Interviewer: The target is an Fe-S metabolism associated domain-containing protein from a marine metagenome, possibly just one domain of it.

Target sequence: MDMARESTGLKENEQTEQNKIYGCTSQAWVVAKLAKDGTYQFRTDSDALIVKGLLNVLERIFNGHSSTEIRSVNGKTVLDSIGLDGSISNQRTNGFASAIQKIQQIAV

Starting 65-residue minibinder: DDDDDDDRLIRAFARRVNPEIARFMRAILRRVRRFRRRGSSARTIEELLKAFAELFKAVEEEAAQ

The predicted pose of the binder on its target:
């Protein structure tokens, strides 16, 4: 039984350098599909359970939106607004900012 | 619904984290569904990301002890 084909994970051929989210201590990836109506559907994965769960929420926030809608969001400013305004940076905060930026880069 | 497997994995994830964090995750997902029924916009994404940032902060605080 091929467990890698469940809807919540990425296939091995999708876990590529091109799809990788850099800036995370865990390995993480994102891929996208552009639907006929011009909206994106993202799928994410990570080798760390907490990161995978958080990425799964993040993908659902962006799913069903157009490139214009996705690219108009400033994800780093949103994350900074919760008290991480650059006074103290940590690796996981940078990783999720990188994830948002990667999603926006994919949504051309 | 193609999201049933995603819901199953989110529930499995919720069993492994603090129940308060799991409730945060579920609340965000309910808002995603509500906003999809009302139509989407960039402002909707920003509002959901603010809630996500609070979830992320809660996870970081639990990990930092």
């Amino acid at each position: 039984m091929d467990m890698a084909r469940e809807s919540t994970g990425l296939k091995e051929n999708e876990q590529t350098e091109q799809n990788k989210i850099y800036g995370c201590t865990s390995q993480a990836w994102v891929v996208a599909k552009l639907a006929k109506d011009g909206t994106y559907q993202f799928r994410t994965d990570s080798d760390a359970l907490i990161v995978k769960g958080l990425l799964n929420v993040l993908e659902r926030i962006f799913n069903g939106h157009s490139s214009t809608e996705i690219r108009s969001v400033n994800g780093k400013t949103v994350l900074d607004s919760i008290g991480l305004d650059g006074s103290i940076s940590n690796q996981r905060t940078n990783g999720f900012a990188s994830a948002i930026q990667k999603i926006q880069q994919i949504a051309v | 619904d193609d999201d049933d497997d995603d819901d199953r994995l989110i529930r499995a994830f919720a069993r492994r984290v603090n129940p308060e964090i799991a409730r945060f995750m579920r609340a965000i997902l309910r808002r995603v569904r509500r906003f999809r029924r009302r139509g989407s916009s960039a402002r909707t994404i920003e509002e959901l990301l603010k809630a996500f940032a609070e979830l992320f902060k809660a996870v970081e605080e639990e990990a930092a002890q």

What is the site like?

Designer: It is a mostly helical, hydrophobic surface bordered by polar residues, and the binder sets three helices against it. The structures and binding effects here are all computed; none of these binders has been made or tested. The baseline is the best design so far.

Interviewer: Take V32→M + S41→E. Binder V32, in helix 2, rests against target R60 and I61; loop residue S41 grazes target H65 and E69. Does this design bind more or less avidly?

Designer: Less avidly, by prediction. Both replacements keep those contacts, but binder K50 leaves target V78. The longer methionine may shift the fit, though either change could be responsible.

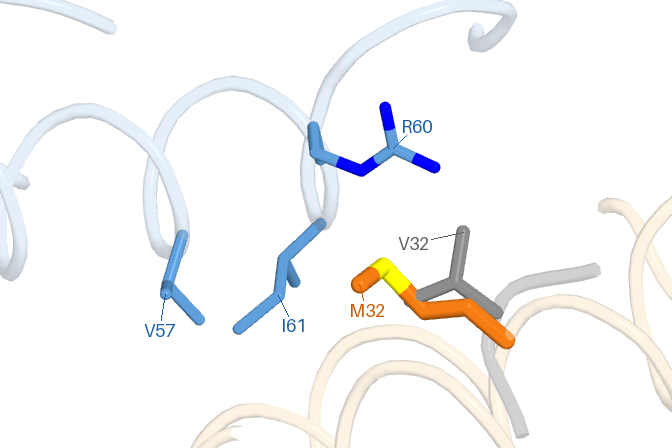
V32→M near target V57, R60 and I61, with the old side chain gray, the new one orange and target residues blue. Throughout, dashed lines are the polar contacts of just the one model drawn; the text counts only contacts that most of the models share.

Interviewer: Binder D7, in helix 1, has no steady partner, while V59, in helix 3, touches target L54. Can I order D7→T + V59→A without losing binding?

Designer: No, predicted binding drops. Neither new residue holds a contact, and alanine is probably too short to reach target L54.

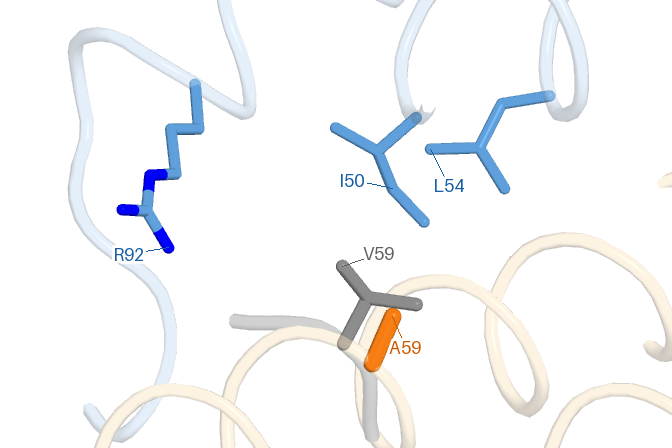
V59→A near target I50, L54 and R92.

Interviewer: Binder A12, in helix 1, lacks a lasting contact, and E54, in helix 3, brushes target I82. Does A12→F + E54→R make the binder less sticky?

Designer: No, it is predicted to be stickier, and becomes the baseline. F12 covers target L49 and I50 while R54 finds no steady partner, so the ring burying hydrophobic surface seems the likelier contributor.

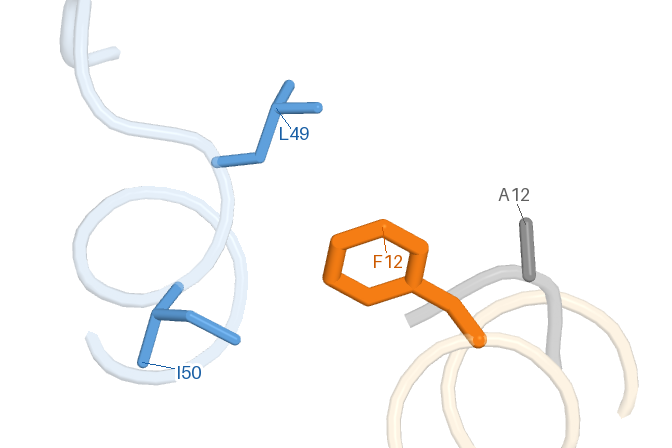
A12→F near target L49 and I50.

Interviewer: Binder L9, in helix 1, now lies against target G53, and V59 against target L54. Does L9→H + V59→Y make it stick better?

Designer: No, modelled binding is far worse. H9 hydrogen-bonds to target N56 and Y59 meets target I50, but binder F12 loses both partners. The tyrosine may crowd it off that patch.

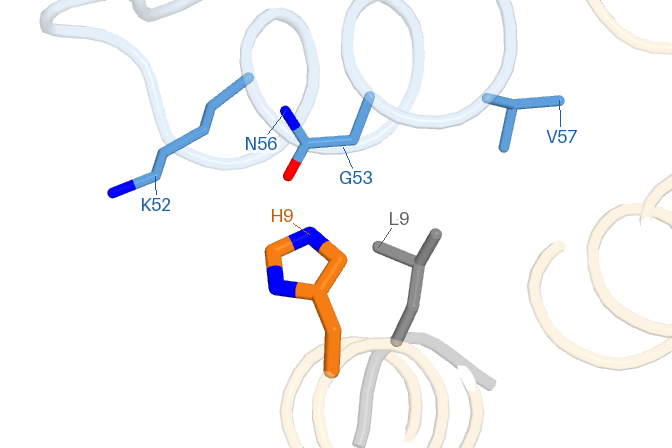
L9→H near target K52, G53, N56 and V57.

Interviewer: Binder D5, in helix 1, skims target R60, and E61, in helix 3, skims target S87. Is binding better after D5→S + E61→D, or not?

Designer: Not better; the prediction is about unchanged, so the baseline stays. S5 hydrogen-bonds to target R60, while D61 sits near the likewise negative target D85. The effects may cancel.

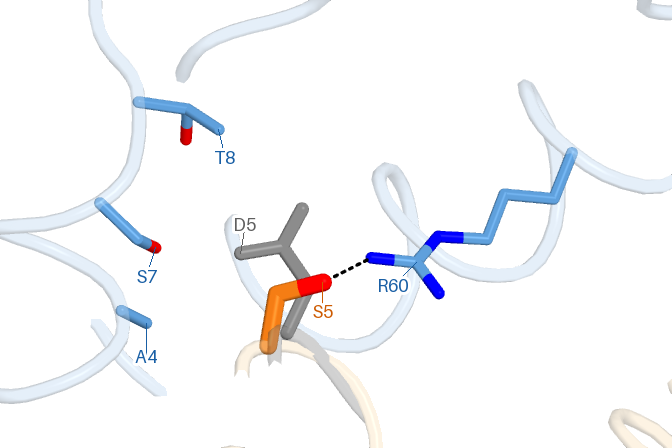
D5→S near target A4, S7, T8 and R60.

Interviewer: Binder F12 covers target L49 and I50, and M25, in helix 2, meets target V57. Does F12→K + M25→F compromise binding?

Designer: Yes, severely in the prediction. F25 still meets target V57, but K12 only grazes target L49. A charged side chain probably covers that greasy patch poorly, and extra bulk at position 25 may also hurt.

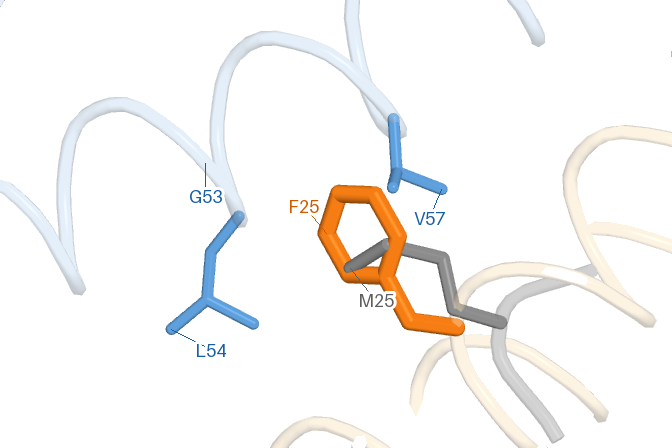
M25→F near target G53, L54 and V57.

Interviewer: L9→T + M25→S replaces the binder residues lying on target G53 and V57. Does it bind more or less avidly?

Designer: Less avidly, as computed. T9 and S25 make only glancing contacts, and binder L29 also loses target V57. Small polar side chains likely leave this surface underfilled.

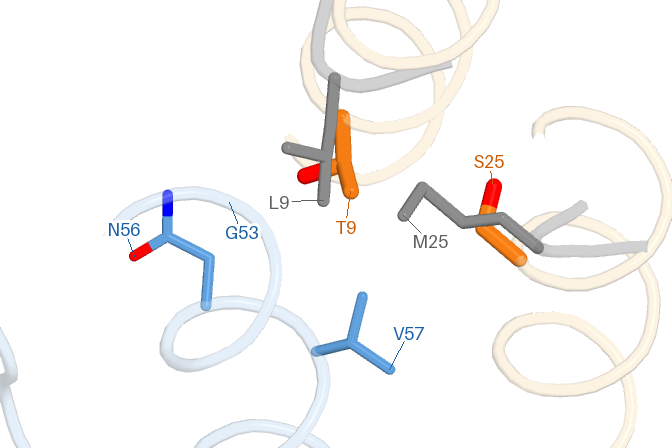
L9→T + M25→S near target G53, N56 and V57.

Interviewer: Binder D2, in helix 1, has no regular partner, while binder L49, in helix 3, nestles among target I61, F62 and V78. Is D2→E + L49→A safe to order?

Designer: Yes, binding is expected to hold steady, though the baseline stays. E2 remains unengaged, and A49 keeps only target V78. Binder K50 and R54 pick up target V78 and I82, which may compensate.

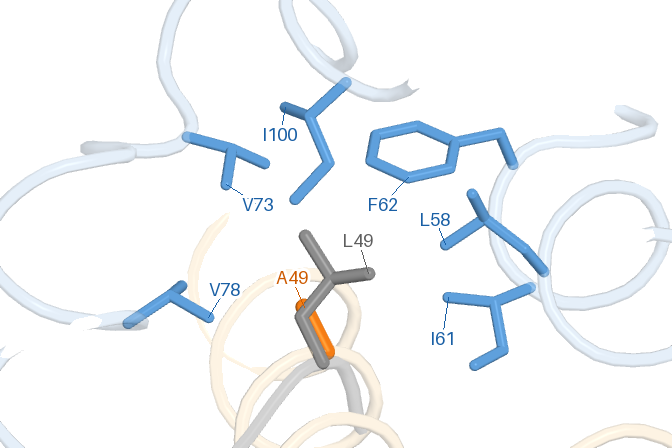
Binder L49→A near target I61, F62 and V78.

Interviewer: In helix 2, binder V32 touches target R60 and I61, and R36 hydrogen-bonds to the target backbone at R60 and N63. Is the binder less sticky with V32→Y + R36→N?

Designer: Yes, much less sticky in the model. Y32 retains only target R60, and N36 has no steady contact. Tyrosine may be too bulky here, and asparagine too short to reach the backbone.

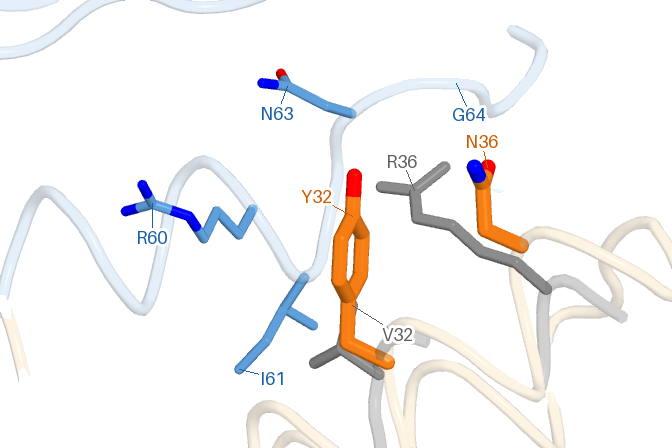
V32→Y + R36→N near target R60, I61, N63 and G64.

Interviewer: In helix 3, binder I45 meets target F62, H65, E69 and V73, and binder L49 meets target I61, F62 and V78. Does I45→L + L49→A help it stick?

Designer: No, predicted binding stays roughly level, and neither is kept. L45 adds target I61, perhaps making up for A49, which only skims its neighbours.

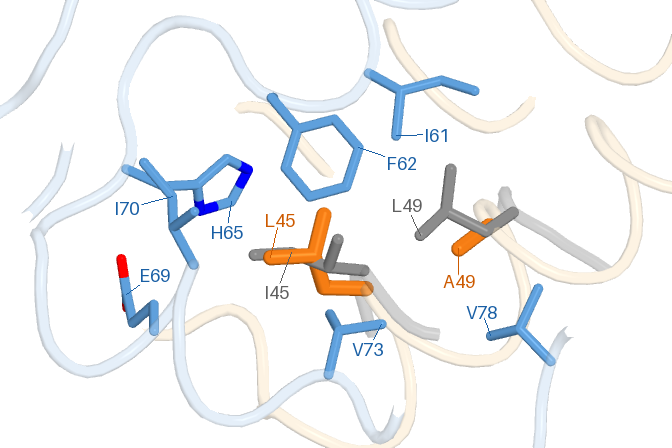
Binder I45→L + L49→A near target I61, F62, H65, V73 and V78.

Interviewer: Binder F12 sits on target L49 and I50, while K50, in helix 3, brushes target T77, V78 and S81. Is binding better after F12→L + K50→R?

Designer: Not better; it is computed to be about the same, so the baseline stands. L12 holds target L49, binder R16 takes up target I50, and R50 stays peripheral. Hydrophobicity at position 12 may matter more than the ring itself.

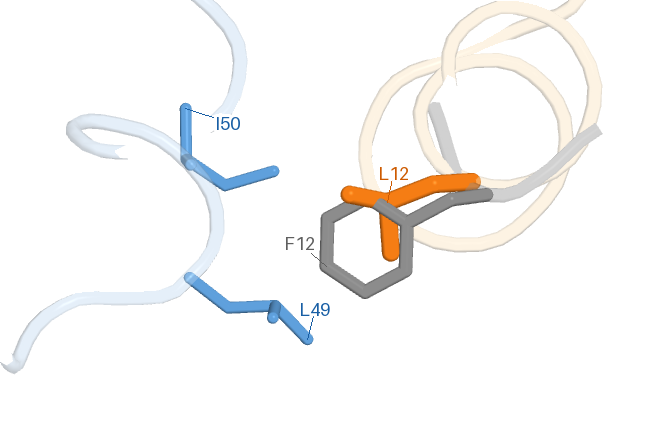
F12→L near target L49 and I50.

Interviewer: Binder R36 bonds to the target backbone at R60 and N63, and F56, in helix 3, contacts target L54, R92 and F96. Does R36→Q + F56→W compromise binding?

Designer: No, it is a predicted improvement and the new baseline. Q36 keeps the backbone bond to target R60, and W56 lies against target L54, L55 and F96. The larger ring plausibly fills this hydrophobic area better, though its contribution is not isolated.

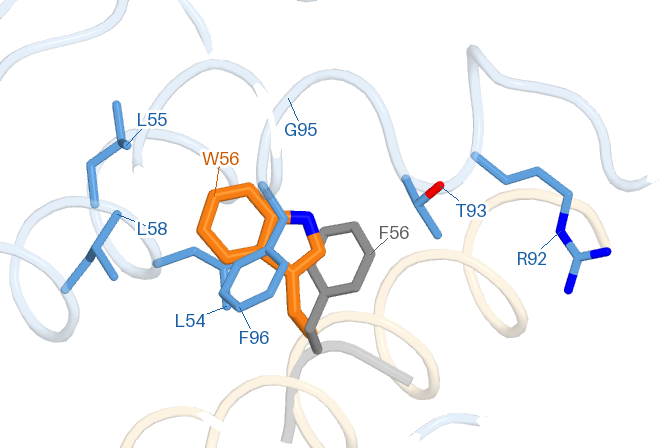
F56→W near target L54, L55, R92 and F96.

Interviewer: Binder F13, in helix 1, covers target I50, G53 and L54; F52, in helix 3, spans target L54, V57, L58, I61 and F96. Is binding more or less avid with F13→L + F52→M?

Designer: Less avid, by prediction. L13 keeps only target I50, and M52 loses target L58 and I61. Broad rings probably bridge these surfaces better than the smaller replacements.

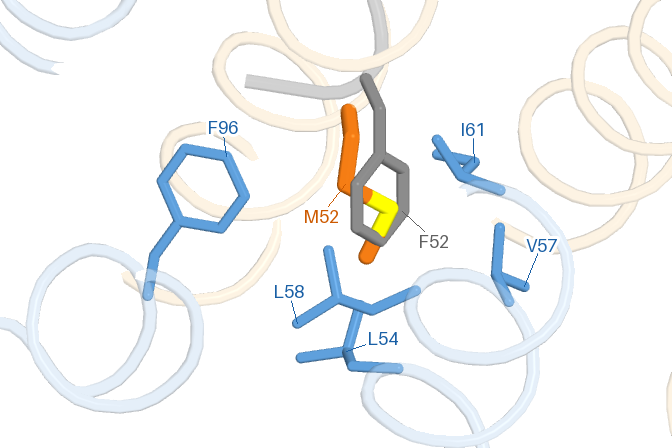
F52→M near target L54, V57, L58, I61 and F96.

Interviewer: In helix 3, binder A42 touches target S72, and I45 touches target F62, H65, E69 and V73. Can I order A42→Y + I45→H without worry?

Designer: Yes, modelled binding holds, leaving the baseline in place. Y42 just brushes target S72. H45 keeps target F62 and H65 and hydrogen-bonds to the backbone of target I61, possibly offsetting the lost packing.

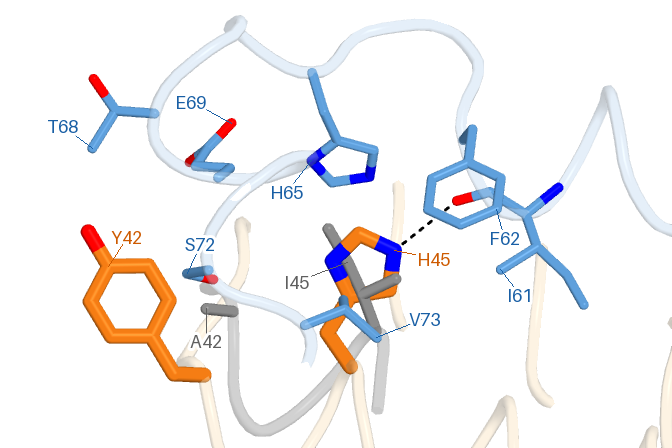
A42→Y + I45→H near target I61, F62, H65 and S72.

Interviewer: Binder L9 rests on target G53, and F35, in helix 2, on target H65. Does L9→I + F35→T make it less sticky?

Designer: No, it is predicted to be about equally sticky, and neither carries forward. I9 shifts to target R60, and T35 has no lasting contact, suggesting that ring is dispensable.

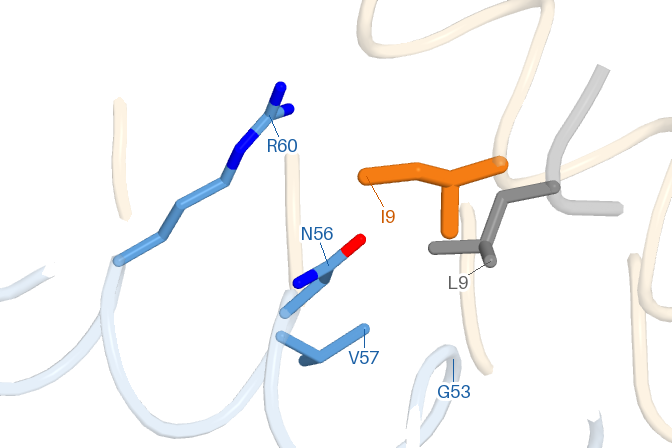
L9→I near target G53, N56, V57 and R60.

Interviewer: At opposite ends of helix 3, binder A42 meets target S72 and E60 meets target R92. Does A42→E + E60→M make it stick better?

Designer: Yes, predicted binding improves, and both are kept. E42 has no steady partner, and M60 only lightly touches target V51, L54 and R92. Methionine may suit that partly nonpolar edge, but the contacts do not really explain the gain.

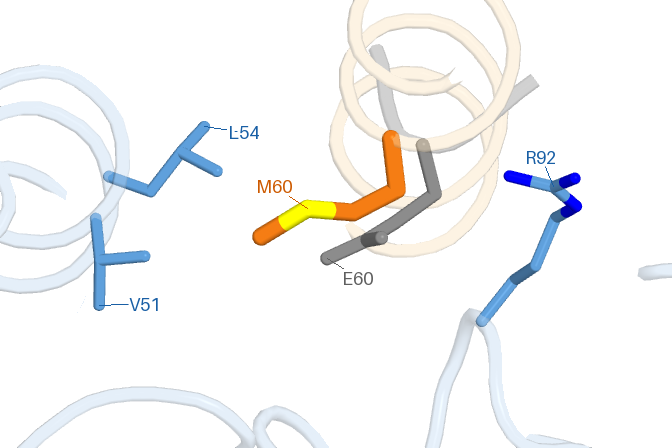
E60→M near target V51, L54 and R92.

Interviewer: Which design is best overall?

Designer: The one carrying A12→F + R36→Q + A42→E + E54→R + F56→W + E60→M. It is predicted to bind far better than the start, with a confidently modelled interface.

Its sequence: DDDDDDDRLIRFFARRVNPEIARFMRAILRRVRRFQRRGSSERTIEELLKAFARLWKAVMEEAAQ

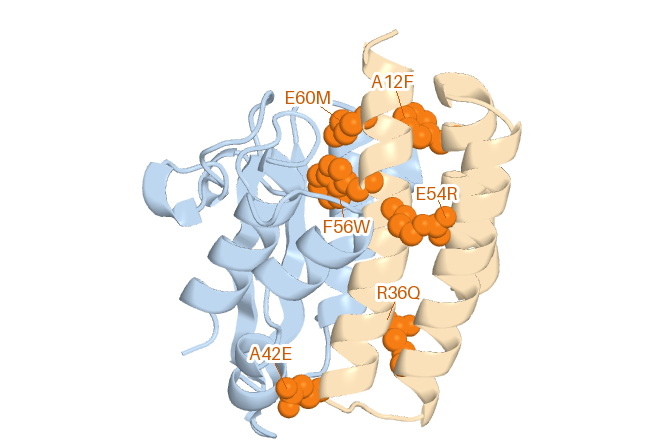
The final complex, target pale blue and binder pale orange, with side chains that differ from the start as orange spheres.

Interviewer: What does this target want from a binder?

Designer: The predictions favor an aromatic core: binder F13 on target G53 and L54, binder F52 across target L54, V57, L58, I61 and F96, and binder W56 against target L54, L55 and F96. They also favor phenylalanine or leucine at binder position 12, over target L49.

Around that core, they favor leucine or isoleucine at binder position 9, methionine at 25, compact valines at 32 and 59, and glutamine or arginine at 36, both long enough to reach the target backbone. Binder positions 35, 42, 45 and 49 appear more forgiving.

They disfavor shrinking the core rings, lysine at binder position 12, polar residues at 9 and 25, alanine at 59, and bulky rings at 25, 32 or 59. Since the replacements come in pairs, each single-position preference remains an inference.